Student: The target is a bacterial FeS cluster biogenesis domain-containing protein, with this sequence: MQTPTVKISKKAKAFIEEKKITDATFDLQELDVAGCCVGVAKEIQTVYRAPADASGYRYFHVDGFHIFVSRKIRILGPLTLTTEGLLWPKRLILDGATVPI

The starting design is a 69-residue minibinder: DEEEIKEVRKAMEQQFLVLAILAKRYFNRRYFRRRFRRYARQYRRYYRRRGIPFNARYYYNKYFKKFFQ

Backbone model:
């Protein structure tokens, strides 16, 4: 399958320019969910730097912005970089990606 | 692909369960309700592209309603 492109939303473009960010890495973060039958919970973490070792990541370059997506992240469909954060610290998110089982 | 759809459903249900547990643990109804809506929107698009019905309110009621009333 050909690697899909990532669209950068107006919100994400504004955020990138305001914060002067050139890179974003989307990784899995394990959360401690004590006493739960689910075991280890996972969420997608955003870090604003290139990974030290890129081999575990899908890479996208769009309009001078470098995007690294962990190969462990499940891609549901077309990817769009946008923001979330009216009620918490604003951050880039990747719409179209979700956690694995 | 039938196997892919089965895997996505498992991941989605686990994700919603985890969000419900975190909502209870951290007592932040507003934050976790918005996280649920964001993920539900992603899954709604996924299932719509494949012609599969998706009912976000069913999952909200199943995992979250009693924590957000």
């Amino acid at each position: 399958m050909q690697t899909p492109t990532v669209k950068i939303s107006k919100k994400a473009k504004a955020f990138i320019e305001e914060k002067k960010i050139t890179d974003a890495t989307f990784d899995l973060q394990e959360l401690d969910v004590a006493g739960c039958c689910v075991g280890v919970a996972k969420e997608i973490q955003t870090v604003y730097r290139a990974p030290a070792d890129a081999s575990g990541y899908r890479y996208f370059h769009v309009d001078g912005f470098h995007i690294f997506v962990s190969r462990k992240i499940r891609i549901l469909g077309p990817l769009t970089l946008t923001t979330e954060g009216l009620l918490w610290p604003k951050r880039l998110i990747l719409d179209g990606a979700t956690v694995p089982i | 692909d039938e196997e892919e759809i089965k895997e996505v459903r498992k991941a989605m249900e686990q994700q919603f369960l985890v969000l419900a547990i975190l909502a209870k643990r951290y007592f932040n109804r507003r934050y976790f309700r918005r996280r649920f809506r964001r993920y539900a929107r992603q899954y709604r698009r996924y299932y719509r592209r494949r012609g599969i019905p998706f009912n976000a309110r069913y999952y909200y009621n199943k995992y979250f309603k009693k924590f957000f009333q």

How does it sit?

Tutor: Binder helix 1 lies against the target's tail, Thr98 to Ile101. Helix 2 runs from the target's Leu87–Trp88 loop past Glu84 and Asp95 to Leu76. All structures and outcomes here are computed, with no experiment behind them.

Student: The first step is Gln42→Met in binder helix 2, where glutamine hydrogen-bonds to target Asp95. What happens?

Tutor: The modelled interface improves, making this the reference, the design to beat. Methionine packs against target Leu76, Gly96, Ala97 and Thr98, and covering that largely nonpolar patch probably outweighs the hydrogen bond.

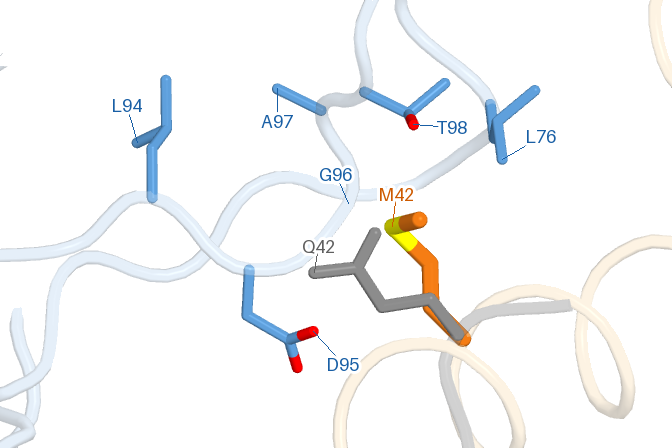
Gln42→Met, old side chain gray and new orange, with target residues including Leu76, Asp95 and Thr98 in blue. Dashes in these pictures mark polar contacts in a single prediction; the text counts only contacts that most of the models share.

Student: And Glu7→Asp with Arg34→Ser? In helix 1, Glu7 forms a salt bridge with target Arg74, while Arg34 grazes target Leu86 and Leu87.

Tutor: Predicted affinity is higher, and both mutations are kept. Asp7 rests on target Ile101 and Ser34 brushes Trp88, but neither can be credited separately.

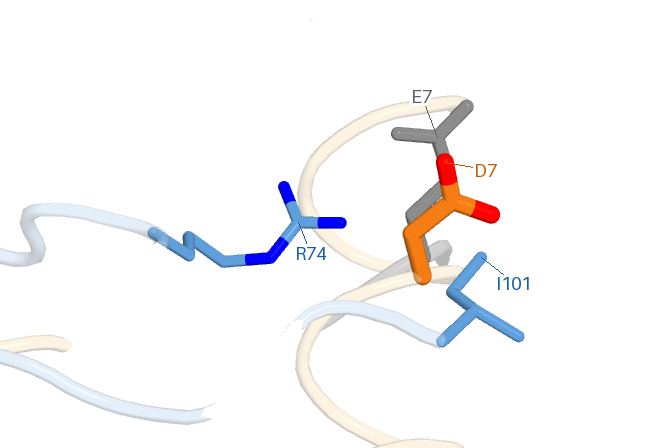
Glu7→Asp with target Arg74 and Ile101.

Student: Val18, in helix 1, only skims target Leu31, Val33 and Ala41. What about Val18→Trp?

Tutor: The predicted effect is negative. Tryptophan packs along target Val38 to Ala41, yet the added contact doesn't pay; perhaps this loop accommodates the bulk poorly.

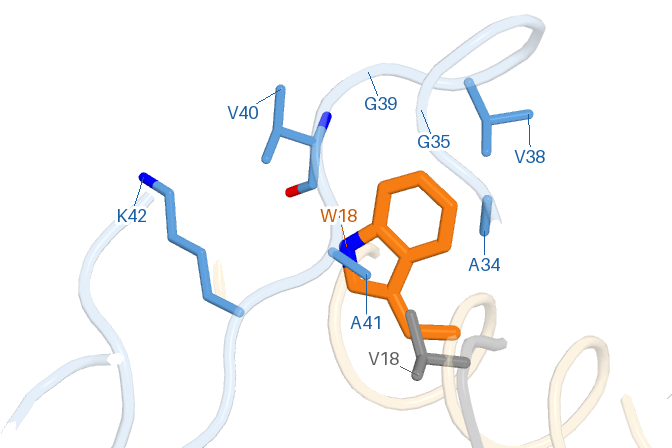
Val18→Trp with target Val38, Gly39, Val40 and Ala41.

Student: Arg35→Ala? This helix 2 arginine pairs with target Glu43 and Glu84 and leans on Trp88, near the like-charged Arg91.

Tutor: It is predicted to destabilize the complex. Alanine makes no lasting contact, so the salt bridges and packing seem worth the repulsion.

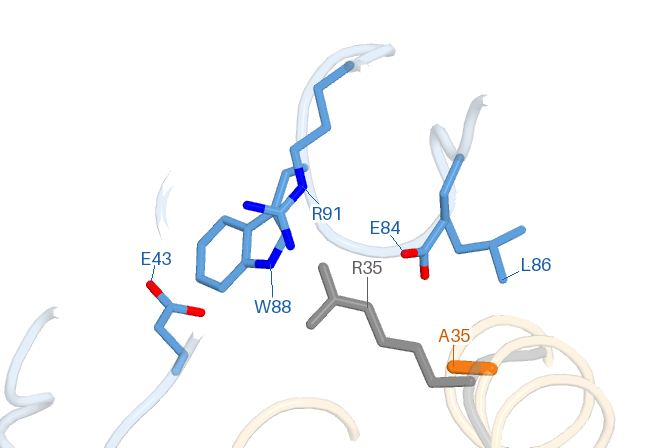
Arg35→Ala with target Glu43, Glu84, Trp88 and Arg91.

Student: Next come Ala11→Ser and Arg50→Gln. Ala11 lightly contacts target Val99 and Pro100, and Arg50 just reaches Leu76.

Tutor: Together they are predicted to stabilize the complex, and they join the reference. Ser11 packs on target Val99 and hydrogen-bonds to the backbone of Val99 and Ile101, while Gln50 has no stable contact. A small hydroxyl plausibly suits exposed backbone, though serine's share isn't isolated.

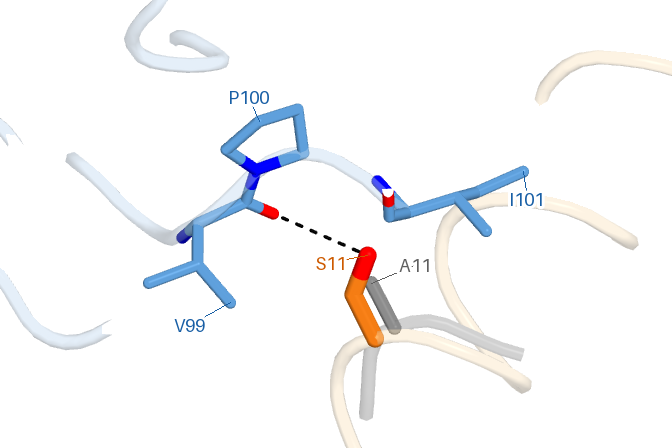
Ala11→Ser with target Val99, Pro100 and Ile101.

Student: What of Arg45→Lys with Tyr46→Pro? Arg45 makes a salt bridge to target Asp95, and Tyr46 lies on Leu76.

Tutor: The modelled interface deteriorates sharply, leaving no reliable binding position. Proline lacks the backbone NH a helix needs, making it the likelier culprit, but lysine may contribute.

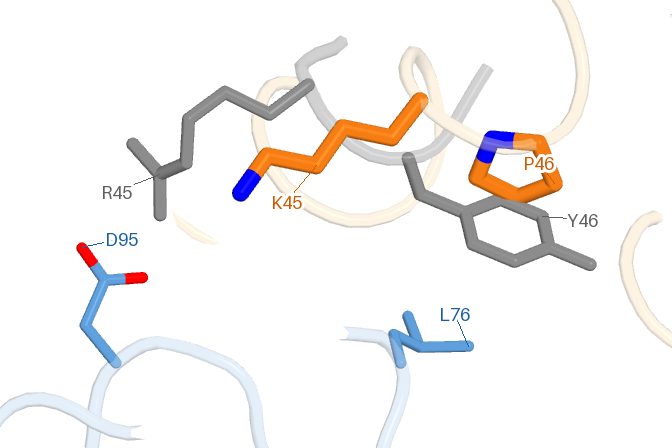
Arg45→Lys and Tyr46→Pro with target Leu76 and Asp95.

Student: Gln15, in helix 1, hydrogen-bonds to target Thr98 and packs against Val99. How does Gln15→Glu fare?

Tutor: Predicted affinity is much lower. Glutamate keeps both contacts, but binder Asp7 and Ser11 lose part of their hold on the tail. A negative charge may be costly in this sheltered spot.

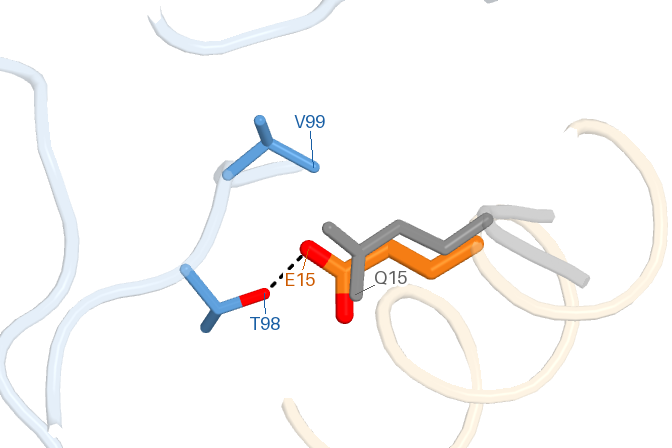
Gln15→Glu with target Thr98 and Val99.

Student: And Arg25→Lys with Arg30→Val? Arg25 hydrogen-bonds to target Asp32's backbone, and Arg30 rests on Leu87.

Tutor: Here the predicted effect is negative. Both replacements preserve those contacts, while others shift around the tail, so the cause is unclear.

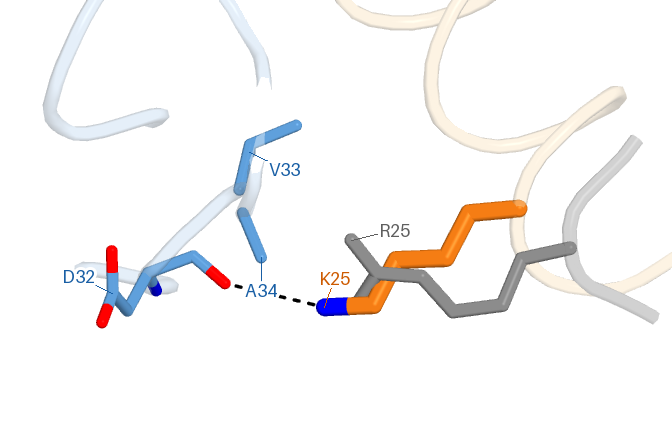
Arg25→Lys with target Asp32, Val33 and Ala34.

Student: Tyr26 sits in the binder's loop without a persistent target contact. What does Tyr26→Arg do?

Tutor: Predicted affinity is essentially unchanged, and the reference stays. Arginine finds no partner either, which likely explains the indifference.

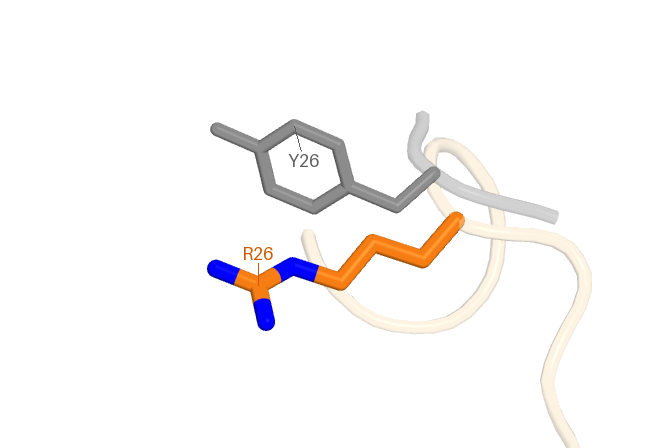
Tyr26→Arg, with no target residue close enough to draw.

Student: Arg38→Pro? In helix 2, Arg38 packs against target Ile93, close to Arg91.

Tutor: It is predicted to destabilize the complex severely. Proline still touches Ile93, but binder Ser11 loses its hydrogen bonds to the tail. Helix distortion could contribute, as could losing arginine itself.

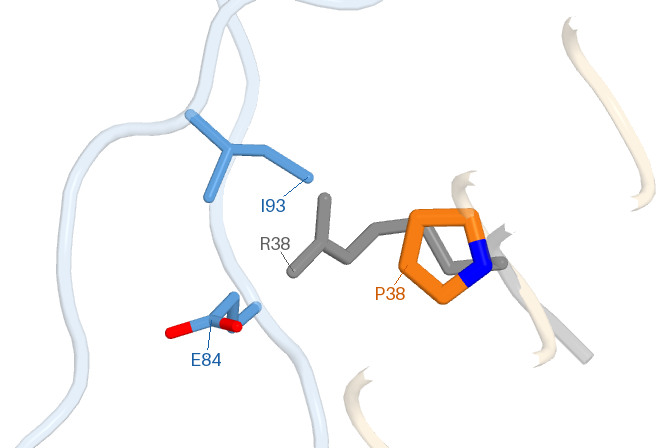
Arg38→Pro with target Glu84 and Ile93.

Student: Consider Met42→Phe with Arg49→Trp. Met42 covers target Leu76, Gly96 and Ala97, and Arg49 hydrogen-bonds to Leu76's backbone.

Tutor: The predicted effect is strongly negative, and no convincing arrangement emerges. The rigid rings may crowd the Leu76 region, though either mutation could be responsible.

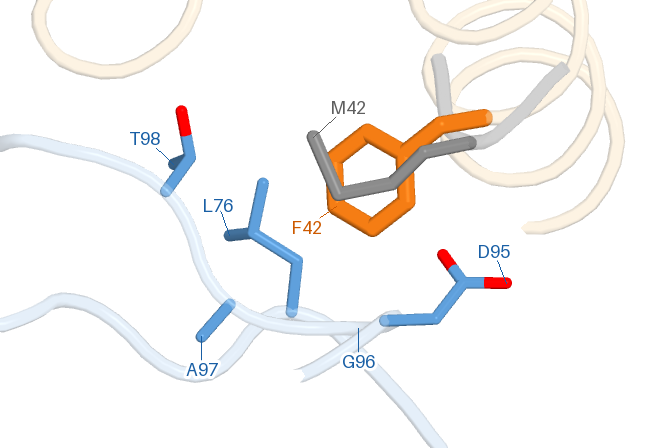
Met42→Phe with target Leu76, Gly96, Ala97 and Thr98.

Student: What about Asn28→Arg with Tyr43→Thr? Asn28, in the loop, touches target Trp88; Tyr43 packs on Leu76 and hydrogen-bonds to Thr98.

Tutor: Predicted affinity falls steeply, and the binder's placement becomes uncertain. Threonine is probably too short to do both of tyrosine's jobs, but Arg28 may share the blame.

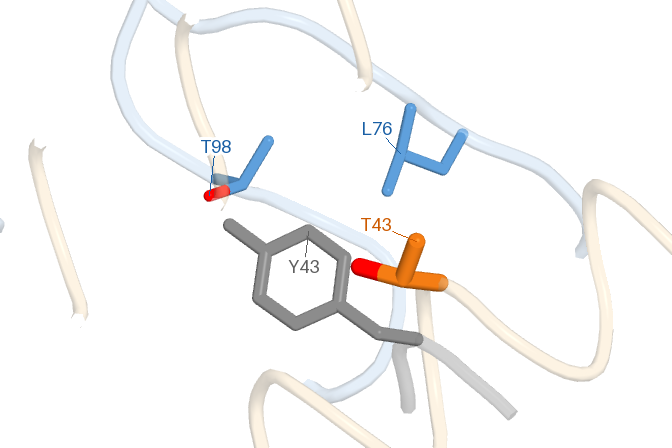
Tyr43→Thr with target Leu76 and Thr98.

Student: Val8 meets target Leu76 from helix 1. And Val8→Gln?

Tutor: The modelled interface deteriorates badly. Glutamine still reaches Leu76, but a polar amide likely suits leucine poorly. Binder Asp7 also loses a salt bridge it makes with target Arg74 in the reference.

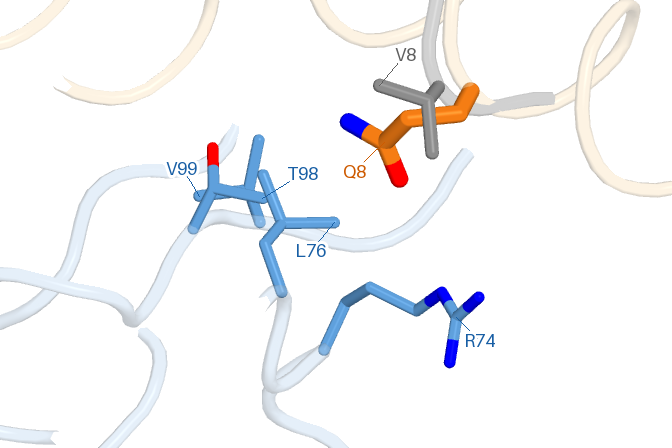
Val8→Gln with target Arg74, Leu76, Thr98 and Val99.

Student: Back to Arg38, beside target Ile93 and Arg91. How does Arg38→Met do?

Tutor: Predicted affinity is far lower. Methionine suits helices and keeps the Ile93 contact, so proline's geometry isn't the whole story. Arginine's attraction to nearby target Glu84 may matter, although this reference shows no steady salt bridge between them.

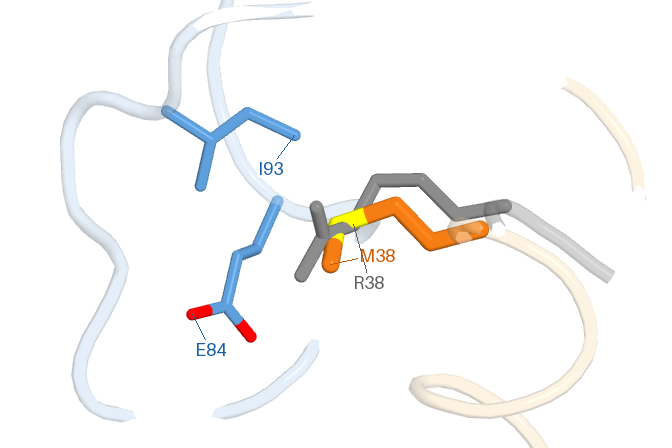
Arg38→Met with target Glu84 and Ile93.

Student: And Arg38→Gln with Arg49→Met, changing the Ile93 neighbor and the residue bonded to target Leu76's backbone?

Tutor: The pair is predicted to destabilize the complex greatly. Gln38 retains Ile93, while Met49 loses steady contact. Removing either arginine could account for it.

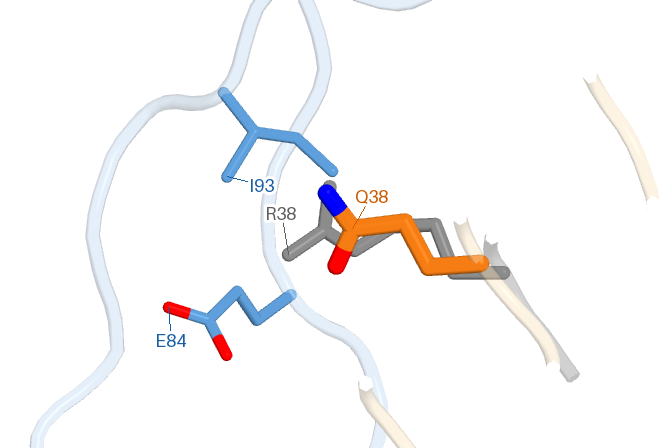
Arg38→Gln with target Glu84 and Ile93.

Student: Now Arg25→Val with Arg35→Met. Arg25 bonds to target Asp32's backbone, and Arg35 pairs with Glu84.

Tutor: There is a large negative predicted effect. Val25 merely grazes target Val33, and Met35 brushes Glu43. Neither side chain can replace the polar interaction it removes, a plausible joint cause.

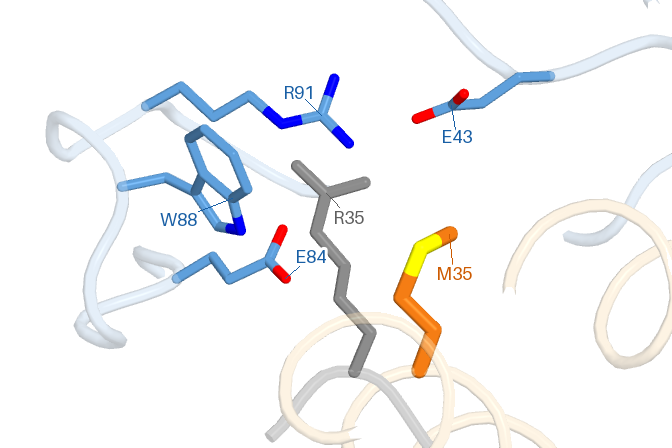
Arg35→Met with target Glu43, Glu84, Trp88 and Arg91.

Student: Tyr31, early in helix 2, packs against target Trp88. What does Tyr31→Asp bring?

Tutor: The modelled interface improves, and this becomes the reference. Aspartate nestles against target Leu86, Leu87 and Trp88 and hydrogen-bonds to their backbone, while binder Asn28 gains Leu87 and Phe32 gains Trp88. Despite its greasy side chains, this loop apparently offers backbone NH groups that suit a carboxylate.

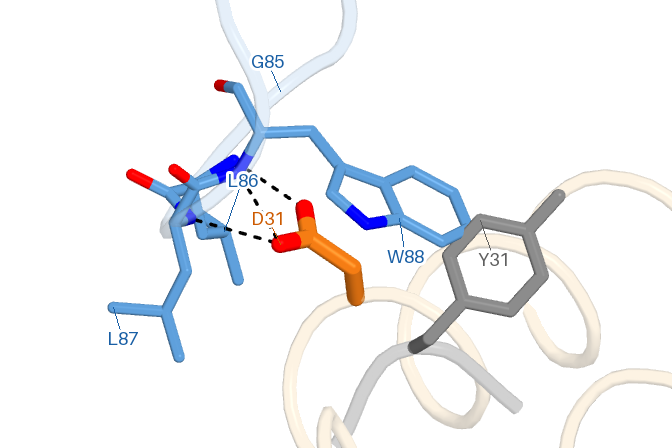
Tyr31→Asp with target Gly85, Leu86, Leu87 and Trp88.

Student: Arg35→Lys with Tyr46→Arg? Arg35 pairs with target Glu84 and packs on Trp88, while Tyr46 covers Leu76.

Tutor: Predicted affinity drops drastically, with no trustworthy docked structure. Lysine may mimic arginine's flat, branched tip poorly, or a charge may be unwelcome on Leu76; the pair can't tell us which.

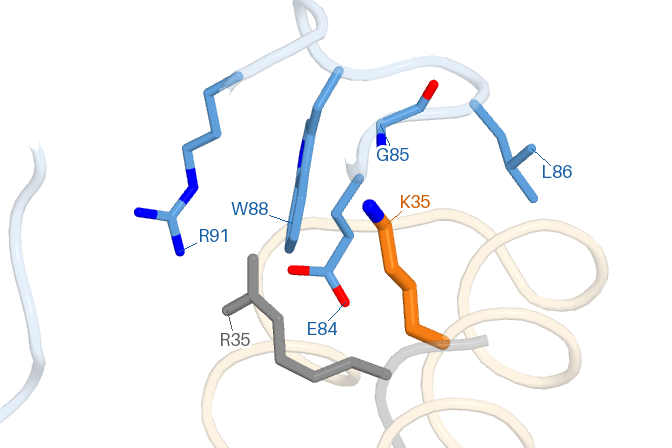
Arg35→Lys, laid onto the earlier design's pose, with target Glu84, Trp88 and Arg91.

Student: And Arg38→Val with Met42→Leu? Arg38 now pairs with target Glu84 and touches Ile93; Met42 covers Leu76, Gly96 and Ala97.

Tutor: The modelled interface deteriorates. Leu42 packs against target Leu76, Gly96 and Thr98, while Val38 keeps only Ile93. The lost salt bridge is a reasonable suspect, though leucine's part is unresolved.

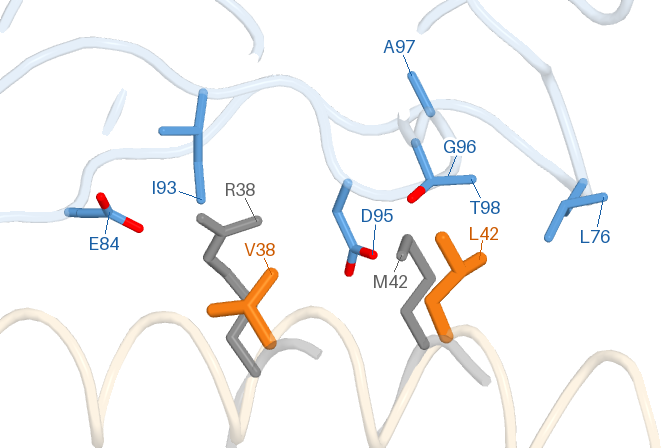
Met42→Leu and Arg38→Val with target Leu76, Glu84, Ile93 and Gly96.

Student: Which design comes out best?

Tutor: The one carrying Glu7→Asp, Ala11→Ser, Tyr31→Asp, Arg34→Ser, Gln42→Met and Arg50→Gln. Its interface is confidently modelled, and its predicted affinity is far higher than the starting design's.

Its sequence is: DEEEIKDVRKSMEQQFLVLAILAKRYFNRRDFRSRFRRYARMYRRYYRRQGIPFNARYYYNKYFKKFFQ

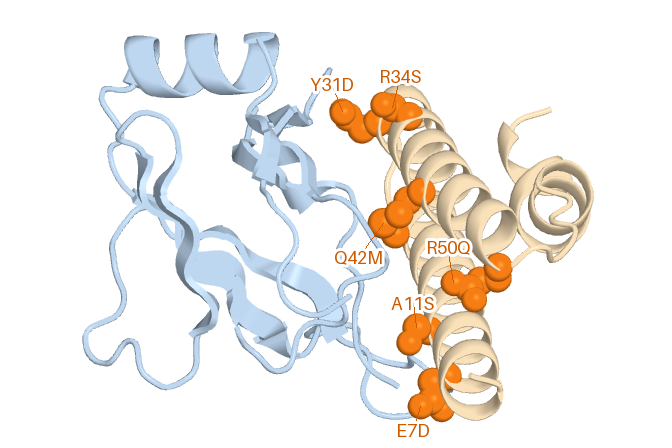
The final complex, target pale blue and binder pale orange, with side chains that differ from the start as orange spheres.

Student: So what does this target want from a binder?

Tutor: The predictions favor nonpolar packing around target Leu76, from binder Val8 and Met42, with Tyr43 and Tyr46 alongside. They favor short polar side chains against exposed backbone: Asp31 at the target's Leu86–Trp88 loop and probably Ser11 at its tail, where neutral Gln15 also bonds to Thr98. Binder Arg35 and Arg38 are preferred near target Glu84, despite Arg91. Binder Asp7, Arg45 and Arg49 add polar anchors at target Arg74, Asp95 and Leu76's backbone, though they, like Ser11 and the tyrosines, feature only in paired mutations.

The predictions argue against proline within helix 2, tryptophan at binder position 18, a polar amide at 8, a negative charge at 15, and replacing arginine at 35 or 38.